# A nanobody against a LisH domain-containing protein

The starting design is a 122-residue nanobody that sits against a mostly helical surface of a LisH domain-containing protein from Nitrososphaera. Every structure and binding outcome here is a computed prediction, untested by experiment.

Target sequence: MEQDELIGGSSLRAGLSRSRDVLGDEVMQVIFRYLERSGFRFSSDTKYPVSRVSMAIRDVLGDYGTDIIMKNLIHEVDNT

Starting nanobody: QVQLVESGGALVQPGGSLRLSCAASGFTVSDANMRWYRQAPGKEREWVAGIYRILDLTSYEDSVEGRFTISRDDARNTVYLQMNSLKPEDTAVYYCTKRKSDHLVFGSGEYWGQGTQVTVSS

Structure prediction before any mutation:
């Protein structure tokens, strides 16, 4: 059925920001800027398929980095 | 083989400007994640700026943002660091690097150039 659960833009920002200790400030700059240029907004009135988020993060971090970050994003959504 | 050759380091007065060059061979700079690092005497190397293969995004360490600009010339296969409003605190050996992996977080280390000395002194 659906693999494409939705994540709100504000939850996406919060979840990515919780990964700062793993990613560092340089990589955080790149990820946020890449997502913005890729059409993501980080406001509460936006929603995006988790699969689209995962694909965009993979462009920057590769498979291993994406797996780690997506686990953190899913935990953030589940805990809210 | 990957080679990086930095040049352009000099002695300049505070407030001055300087452009560093990093001539690359063995790979195409537009396909790579490239960075500048610097190391002041007695200190650890610190990241300064990056230019990335994806969308030509750039990033900067806080103390240089607004003063330094990283760029590249694909025709010359060269990365630049334009340094304006230089301060004594910018005195360091500057290194150009190429990340061994195409990805930023997980992968091999970096290829390093030999460095070029920048000295900002009145």
């Amino acid at each position: 059925m659906e693999q494409d659960e939705l994540i709100g833009g504000s939850s996406l920002r919060a979840g990515l920001s919780r990964s700062r200790d793993v990613l560092g400030d340089e990589v955080m700059q790149v990820i946020f800027r890449y997502l913005e240029r890729s059409g993501f907004r980080f406001s509460s009135d936006t929603k995006y398929p988790v699969s689209r988020v995962s694909m965009a993060i993979r462009d920057v971090l590769g498979d291993y980095g994406t797996d780690i970050i997506m686990k953190n994003l899913i935990h953030e959504v589940d805990n809210t | 083989q990957v080679q990086l050759v930095e040049s352009g380091g000099a002695l300049v007065q505070p407030g001055g400007s300087l452009r560093l060059s990093c001539a690359a061979s063995g790979f195409t700079v537009s396909d790579a994640n490239m960075r500048w690092y610097r190391q002041a005497p007695g200190k650890e190397r610190e990241w300064v700026a990056g230019i990335y293969r994806i969308l030509d995004l750039t990033s900067y360490e806080d103390s240089v943002e607004g003063r330094f600009t990283i760029s590249r010339d694909d025709a010359r296969n060269t990365v630049y660091l334009q340094m304006n409003s230089l301060k004594p605190e910018d005195t360091a050996v500057y290194y150009c690097t190429k990340r061994k992996s195409d990805h930023l977080v997980f992968g091999s280390g970096e290829y390093w150039g030999q460095g070029t000395q920048v000295t900002v002194s009145s």

Numbering is sequential along each chain and follows no antibody scheme. The binder's Arg35, Trp47 and Tyr52 gather around target Glu26. In CDR2, Ile54, Leu55 and Leu57 cover the target helix bearing Arg33, Tyr34 and Arg37. In CDR3, Leu104 nestles among target Val27, Val30 and Val60, while His103 and Phe106 meet the target stretch from Leu61 to Ile68.

Each mutant is made from, and compared with, the current lead, the best binder design so far.

## The CDR2 and CDR3 contact patches

The first mutant combines Leu55 to Gln with Thr58 to Gln. Leu55 lies against target Tyr34 and Arg37, and the Thr58 backbone hydrogen-bonds to target Arg33. The predicted verdict is an equivalent binder, so the lead stays. These contacts survive, and Gln55 adds a backbone hydrogen bond to target Arg37. Glutamine's methylene groups probably stand in for leucine, while a backbone bond needs no particular side chain.

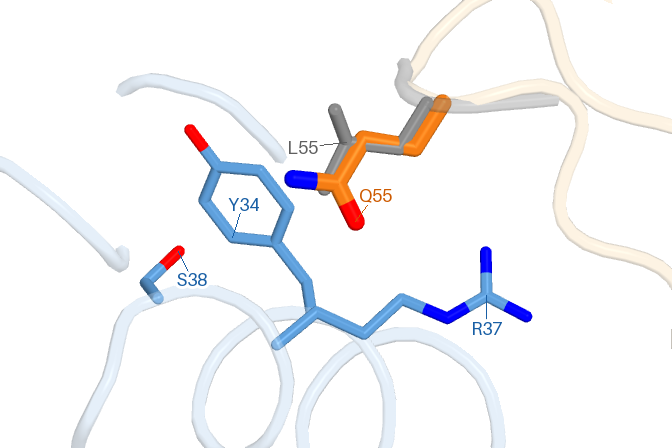
Leu55 to Gln beside target Tyr34, Arg37 and Ser38, with the old side chain gray, the new one orange and target residues blue. Each close-up shows one of several predicted models, with close polar atoms joined by dashes; the text follows the consensus of the predictions, so the two can differ.

Phe106 to Pro replaces a ring that rests on target Tyr64, Gly65 and Ile68. Carrying it, the binder is improved in predicted binding and becomes the current lead. Pro106 contacts target Leu23 instead. Proline restricts the backbone, which may hold CDR3 in a shape that suits this hydrophobic spot.

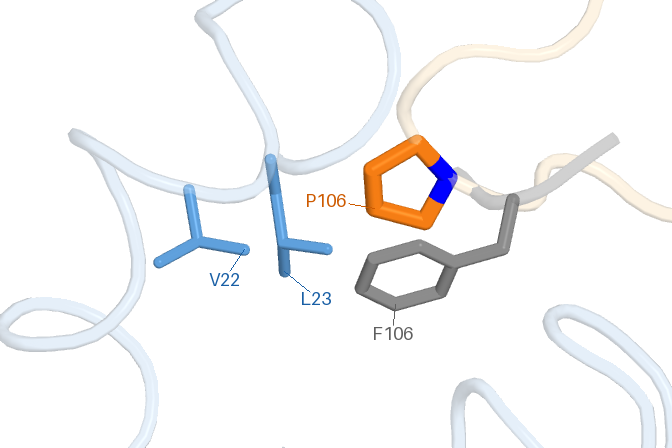
Phe106 to Pro near target Val22 and Leu23, with the old binder laid onto the new pose.

Leu57 to Phe enlarges a side chain lying across target Arg33, Tyr34 and Arg37. Once it is introduced, the design is predicted to bind far more weakly. Phe57 reaches the same residues, so the contacts alone do not explain the loss. A rigid ring may fit this helix less well than branched leucine.

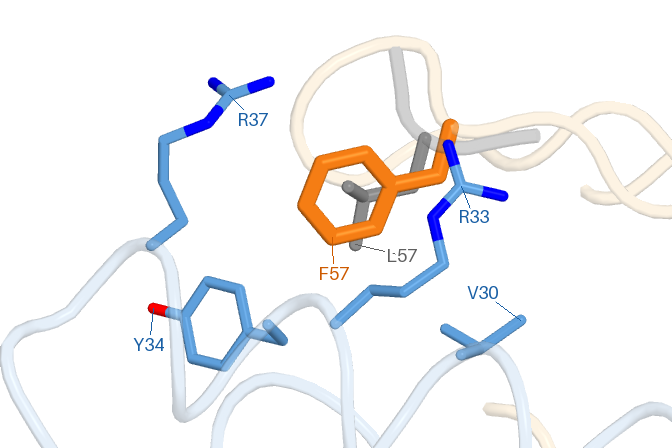
Leu57 to Phe among target Val30, Arg33, Tyr34 and Arg37.

His103 to Tyr comes with Val105 to Gly. In the current lead, His103 rests on target Val60, Leu61 and Gly62, while Val105 grazes target Leu61 and Tyr64. With both mutations, the modelled grip is much worse. Tyr103 only brushes target Leu23, Leu61, Gly65 and Ile68, and Gly105 hardly reaches target Leu23. Glycine may loosen the loop, but the two effects cannot be separated.

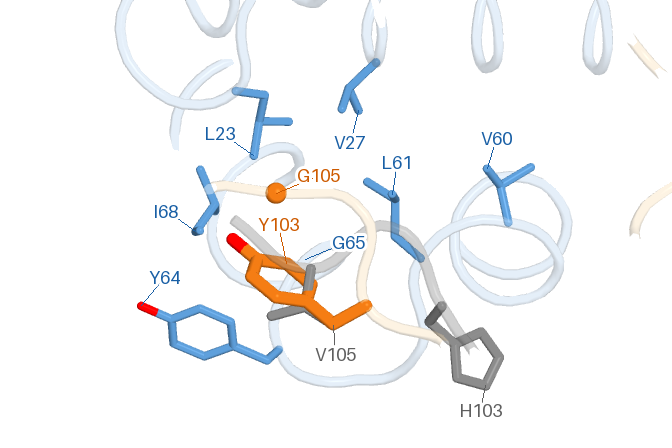
His103 to Tyr and Val105 to Gly, with target residues including Leu23, Val60, Leu61 and Tyr64.

Ser59 to His alters a small residue touching target Gln29. The prediction is that it disfavors complex formation. His59 reaches target Glu26 as well as Gln29, but the backbone of binder Tyr60 loses its hydrogen bond to that glutamine, suggesting that the ring crowds the site.

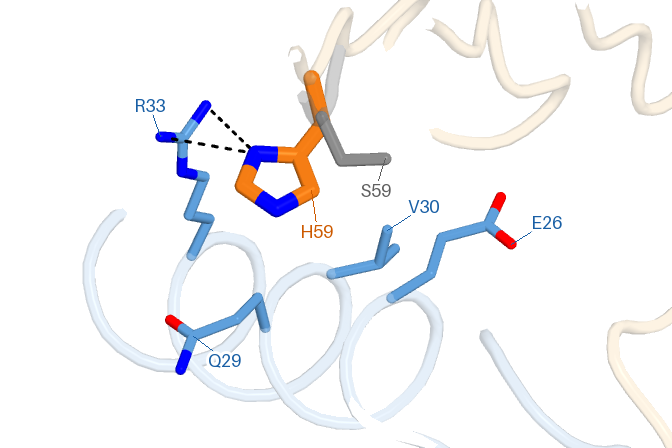
Ser59 to His beside target Glu26, Gln29, Val30 and Arg33.

## Target Glu26 and the surrounding surface

Arg35 to Tyr is paired with His103 to Ile. Arg35 forms a salt bridge with target Glu26, and His103 covers target Val60 through Gly62. Together these mutations in the binding region strongly disfavor predicted binding. Tyr35 hydrogen-bonds to the glutamate and binder Arg99 takes over the salt bridge, while Ile103 keeps only target Leu61. The substitute bridge apparently cannot offset the combined changes.

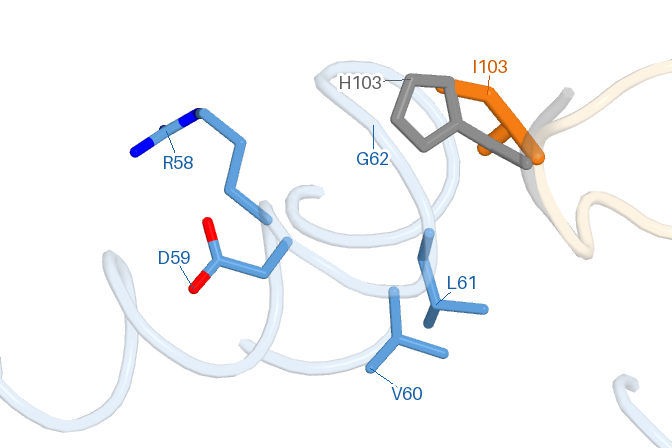
His103 to Ile against target Arg58 through Gly62.

The next mutant has Tyr52 to Leu and Thr58 to Asn. Tyr52 hydrogen-bonds to target Glu26 and leans on target Val30, and the Thr58 backbone bonds to target Arg33. The computed verdict is a severely impaired binder. It cannot be placed reliably on the target, so its contacts are unknown, though losing the tyrosine hydroxyl is a plausible cause.

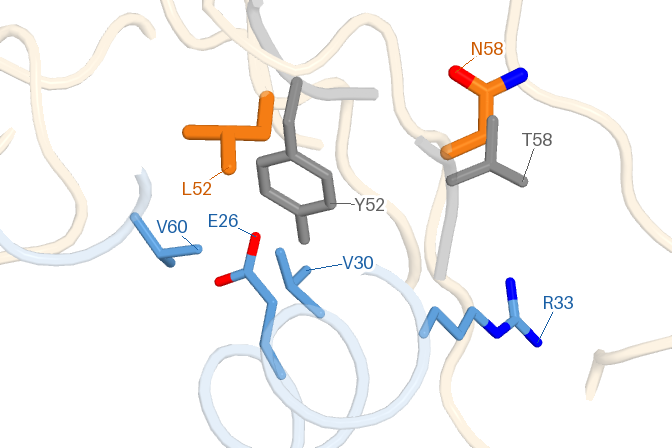
Tyr52 to Leu and Thr58 to Asn, with target Glu26, Val30, Arg33 and Val60.

Leu57 to Tyr and His103 to Asn alter two patches, the first at target Arg33, Tyr34 and Arg37, the second at target Val60 through Gly62. Carrying both, the binder is greatly impaired in predicted binding. No dependable arrangement emerges. Extra bulk at 57 and a smaller surface at 103 could each contribute.

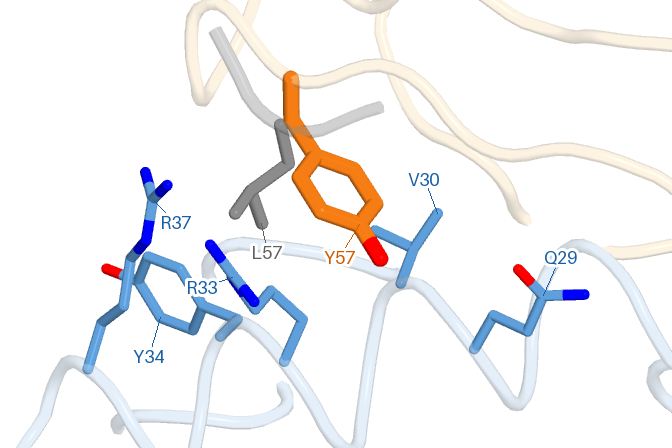
Leu57 to Tyr with target Gln29, Val30, Arg33, Tyr34 and Arg37.

Leu55 to Trp and Ser59 to Gln enlarge the leucine touching target Tyr34 and Arg37 and the serine touching target Gln29. Once they are introduced, the design is expected to be a much weaker binder. Its position on the target is uncertain, so crowding is only a guess, although it fits the result with histidine at 59.

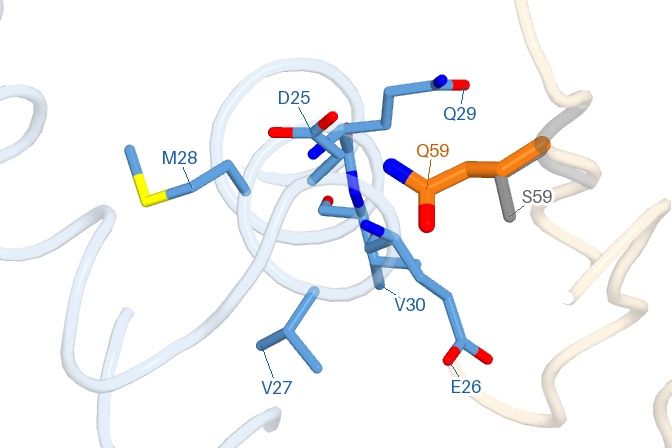
Ser59 to Gln, laid onto the earlier design's pose, beside target Asp25 through Val30.

Arg35 to His changes only the salt-bridge partner of target Glu26. With it, the binder is predicted to grip far worse. His35 keeps a hydrogen bond, but the bridge disappears. Binder Tyr52, Leu55 and Leu57 also lose packing against target Glu26, Arg37 and Arg33, respectively. Arginine's reach and charge, which the shorter, mostly neutral histidine lacks, seem to help seat CDR2 as well.

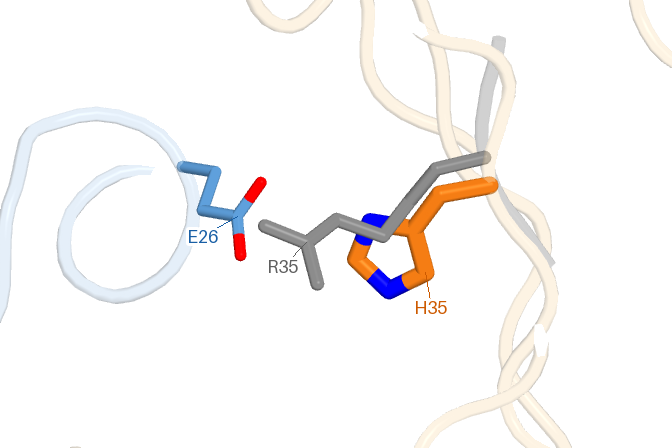
Arg35 to His facing target Glu26.

Pro106 to Thr replaces the residue resting on target Leu23. By prediction, it disfavors complex formation. Thr106 only skims target Val22 and Leu23, consistent with proline supplying both loop shape and a compact nonpolar contact.

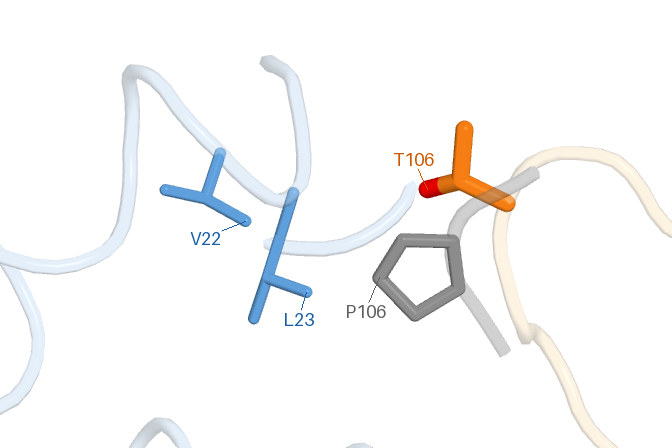
Pro106 to Thr near target Val22 and Leu23.

Arg35 to Trp, at the salt bridge to target Glu26, is combined with Leu55 to Ile, beside target Tyr34 and Arg37. These interface mutations heavily disfavor modelled binding. The complex is too uncertain for contacts to be read. Bulky, uncharged tryptophan is the likelier cause, although isoleucine is not tested alone.

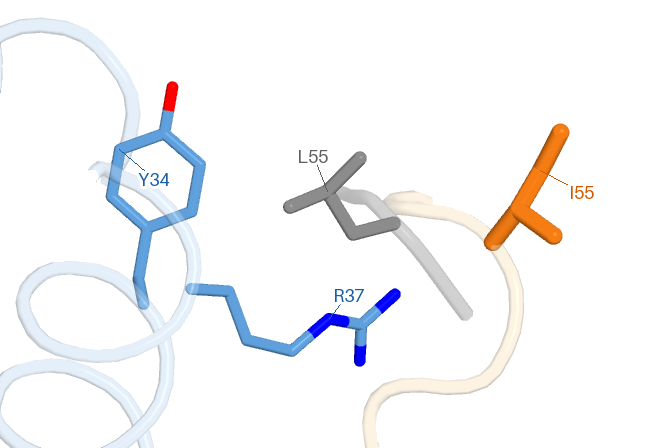
Leu55 to Ile, laid onto the earlier design's pose, with target Tyr34 and Arg37.

Arg35 to Asn and Pro106 to Asp change the partners of target Glu26 and Leu23, respectively. The predicted verdict is a greatly impaired binder, with no trustworthy placement. Asparagine cannot form a salt bridge, and aspartate is a poor match for leucine, so both may hurt.

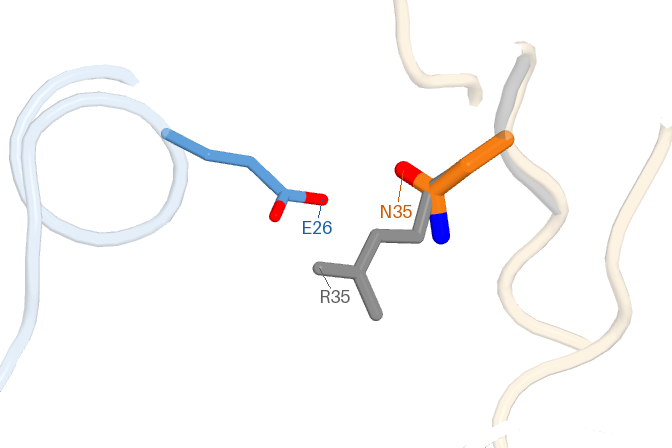
Arg35 to Asn, laid onto the earlier design's pose, opposite target Glu26.

## Target Tyr34 and the region around Val60

Leu57 to Tyr now appears alone, at the contact with target Arg33, Tyr34 and Arg37. Carrying it, the binder falls far below the current lead in computed binding. Its contacts cannot be assigned with confidence. Taken with the phenylalanine mutant, this suggests that the site accommodates aromatic rings poorly.

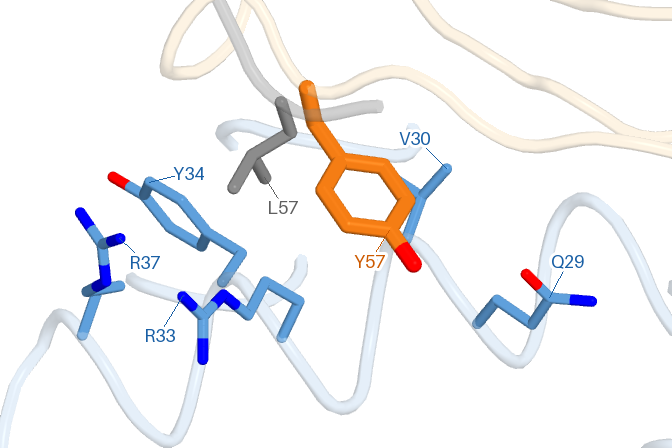
Leu57 to Tyr beside target Gln29, Val30, Arg33, Tyr34 and Arg37.

Ile54 to Val trims a side chain touching target Tyr34 and Asp59. Once it is introduced, predicted binding is neither clearly tighter nor weaker, and the lead keeps isoleucine. Val54 meets target Tyr34 and Val60, and binder Trp47 gains a hydrogen bond to target Glu26. Either branched aliphatic residue seems adequate.

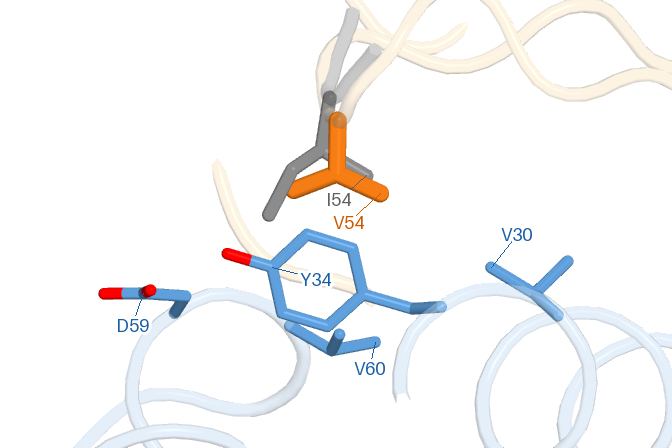
Ile54 to Val among target Val30, Tyr34, Asp59 and Val60.

Arg99 to Tyr accompanies His103 to Tyr. Arg99 has only glancing contact with target Glu26, while His103 lies on target Val60 through Gly62. With this pair, the binder is predicted to grip better, and it becomes the current lead. Tyr99 makes no lasting target contact, but Tyr103 keeps histidine's partners and adds target Asp59. The larger ring may cover more surface, yet it fares badly in the mutant with Gly105 and Arg99, so loop context probably matters and neither mutation earns sole credit.

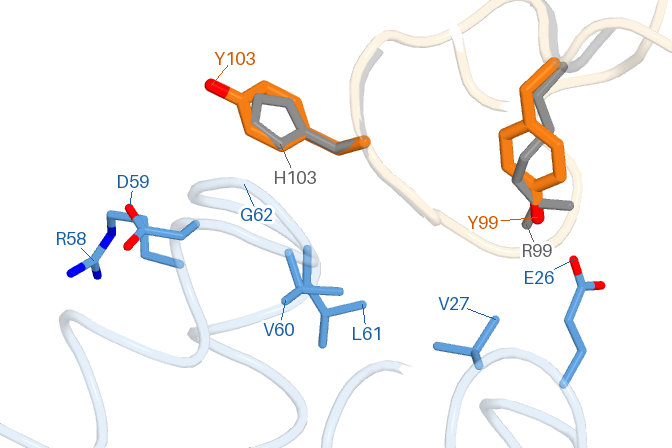
His103 to Tyr and Arg99 to Tyr, with target Glu26, Val27 and Arg58 through Gly62.

Leu55 to Phe, beside target Tyr34 and Arg37, is joined by Tyr103 to His, over target Asp59 through Gly62. The pair is computed to disfavor complex formation. Phe55 keeps leucine's partners and binder Ile54 gains target Val60, but His103 does not reach target Asp59. This fits a contribution from Tyr103, although Phe55 may carry its own cost.

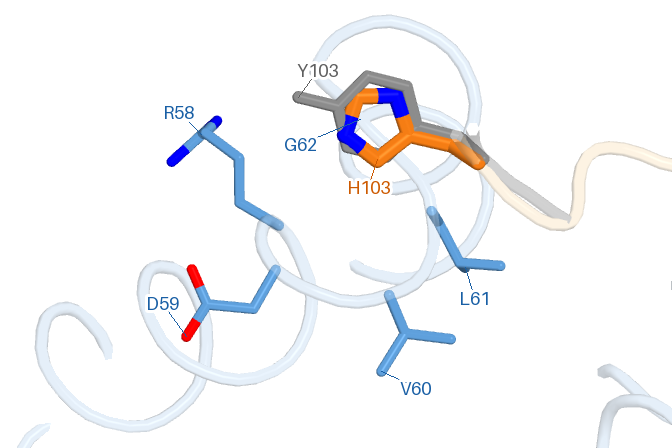
Tyr103 to His against target Arg58 through Gly62.

## Loop positions around and within the contact surface

Asp56 to Gly in CDR2 and Ser108 to Ala in CDR3 change residues with no persistent target contact. Together they favor predicted binding, and this mutant becomes the current lead. Neither new residue engages the target steadily, though binder Trp47 gains a hydrogen bond to target Glu26. That bond also appears with Val54 without a clear benefit, so the contacts leave the gain unexplained. Glycine may ease the CDR2 turn, but its effect is not isolated.

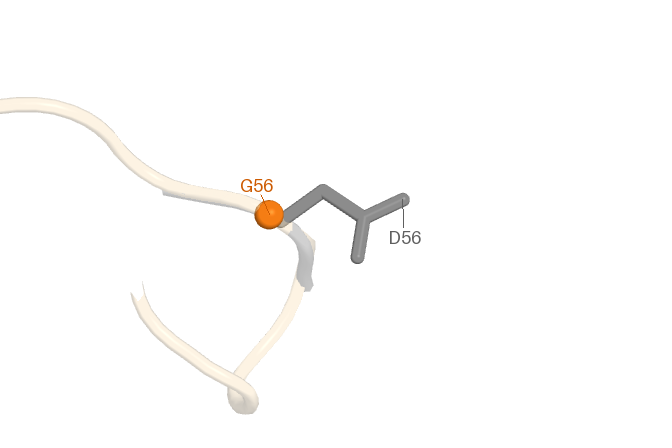
Asp56 to Gly, with no target residue near enough to be drawn.

Tyr52 to Leu, on its own, replaces the ring that touches target Val30 and hydrogen-bonds to target Glu26. The predicted verdict is a much poorer binder. Leu52 retains only the valine contact, and binder Trp47 also loses its bond to the glutamate. Hydrophobic contact alone appears insufficient here, which could also account for the earlier mutant containing Leu52.

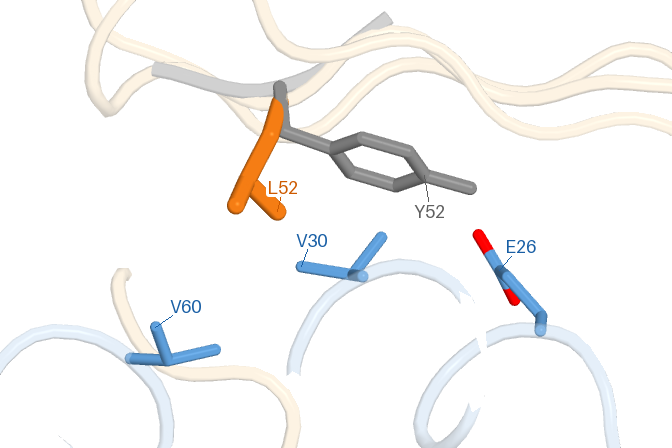
Tyr52 to Leu with target Glu26, Val30 and Val60.

## What the target wants from a binder

The best design carries Asp56 to Gly, Arg99 to Tyr, His103 to Tyr, Phe106 to Pro and Ser108 to Ala. It is predicted to bind far better than the starting nanobody, and its interface is modelled with confidence.

Final nanobody: QVQLVESGGALVQPGGSLRLSCAASGFTVSDANMRWYRQAPGKEREWVAGIYRILGLTSYEDSVEGRFTISRDDARNTVYLQMNSLKPEDTAVYYCTKYKSDYLVPGAGEYWGQGTQVTVSS

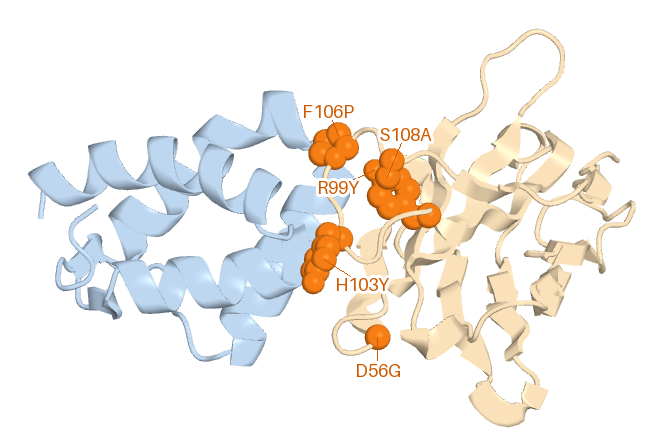
The final complex, with the target pale blue, the binder pale orange and side chains that differ from the start as orange spheres.

The predictions favor a binder that surrounds target Glu26 with a salt bridge from Arg35 and hydrogen bonds from the aromatic Tyr52 and Trp47. Around target Tyr34 they favor medium-sized side chains, with leucine at binder position 57, isoleucine or valine at 54, and leucine or glutamine at 55. A small serine at 59 appears to leave room for the binder's Tyr60 backbone to bond to target Gln29.

In CDR3, they favor proline at 106 against target Leu23, and Tyr103, together with Tyr99, over target Asp59 through Gly62. Binder Leu104 sits among the target's valines and forms a backbone hydrogen bond with Val60, while binder Arg53 bonds to the backbone of target Asp59. Neither is mutated, so their importance is inferred from structure alone. Away from direct contact, the binder's Gly56 and Ala108 are favored as a pair.

The predictions argue against replacing the binder's Arg35 or Tyr52, and against an aromatic ring at 57, added bulk at 59 or a polar residue at 106.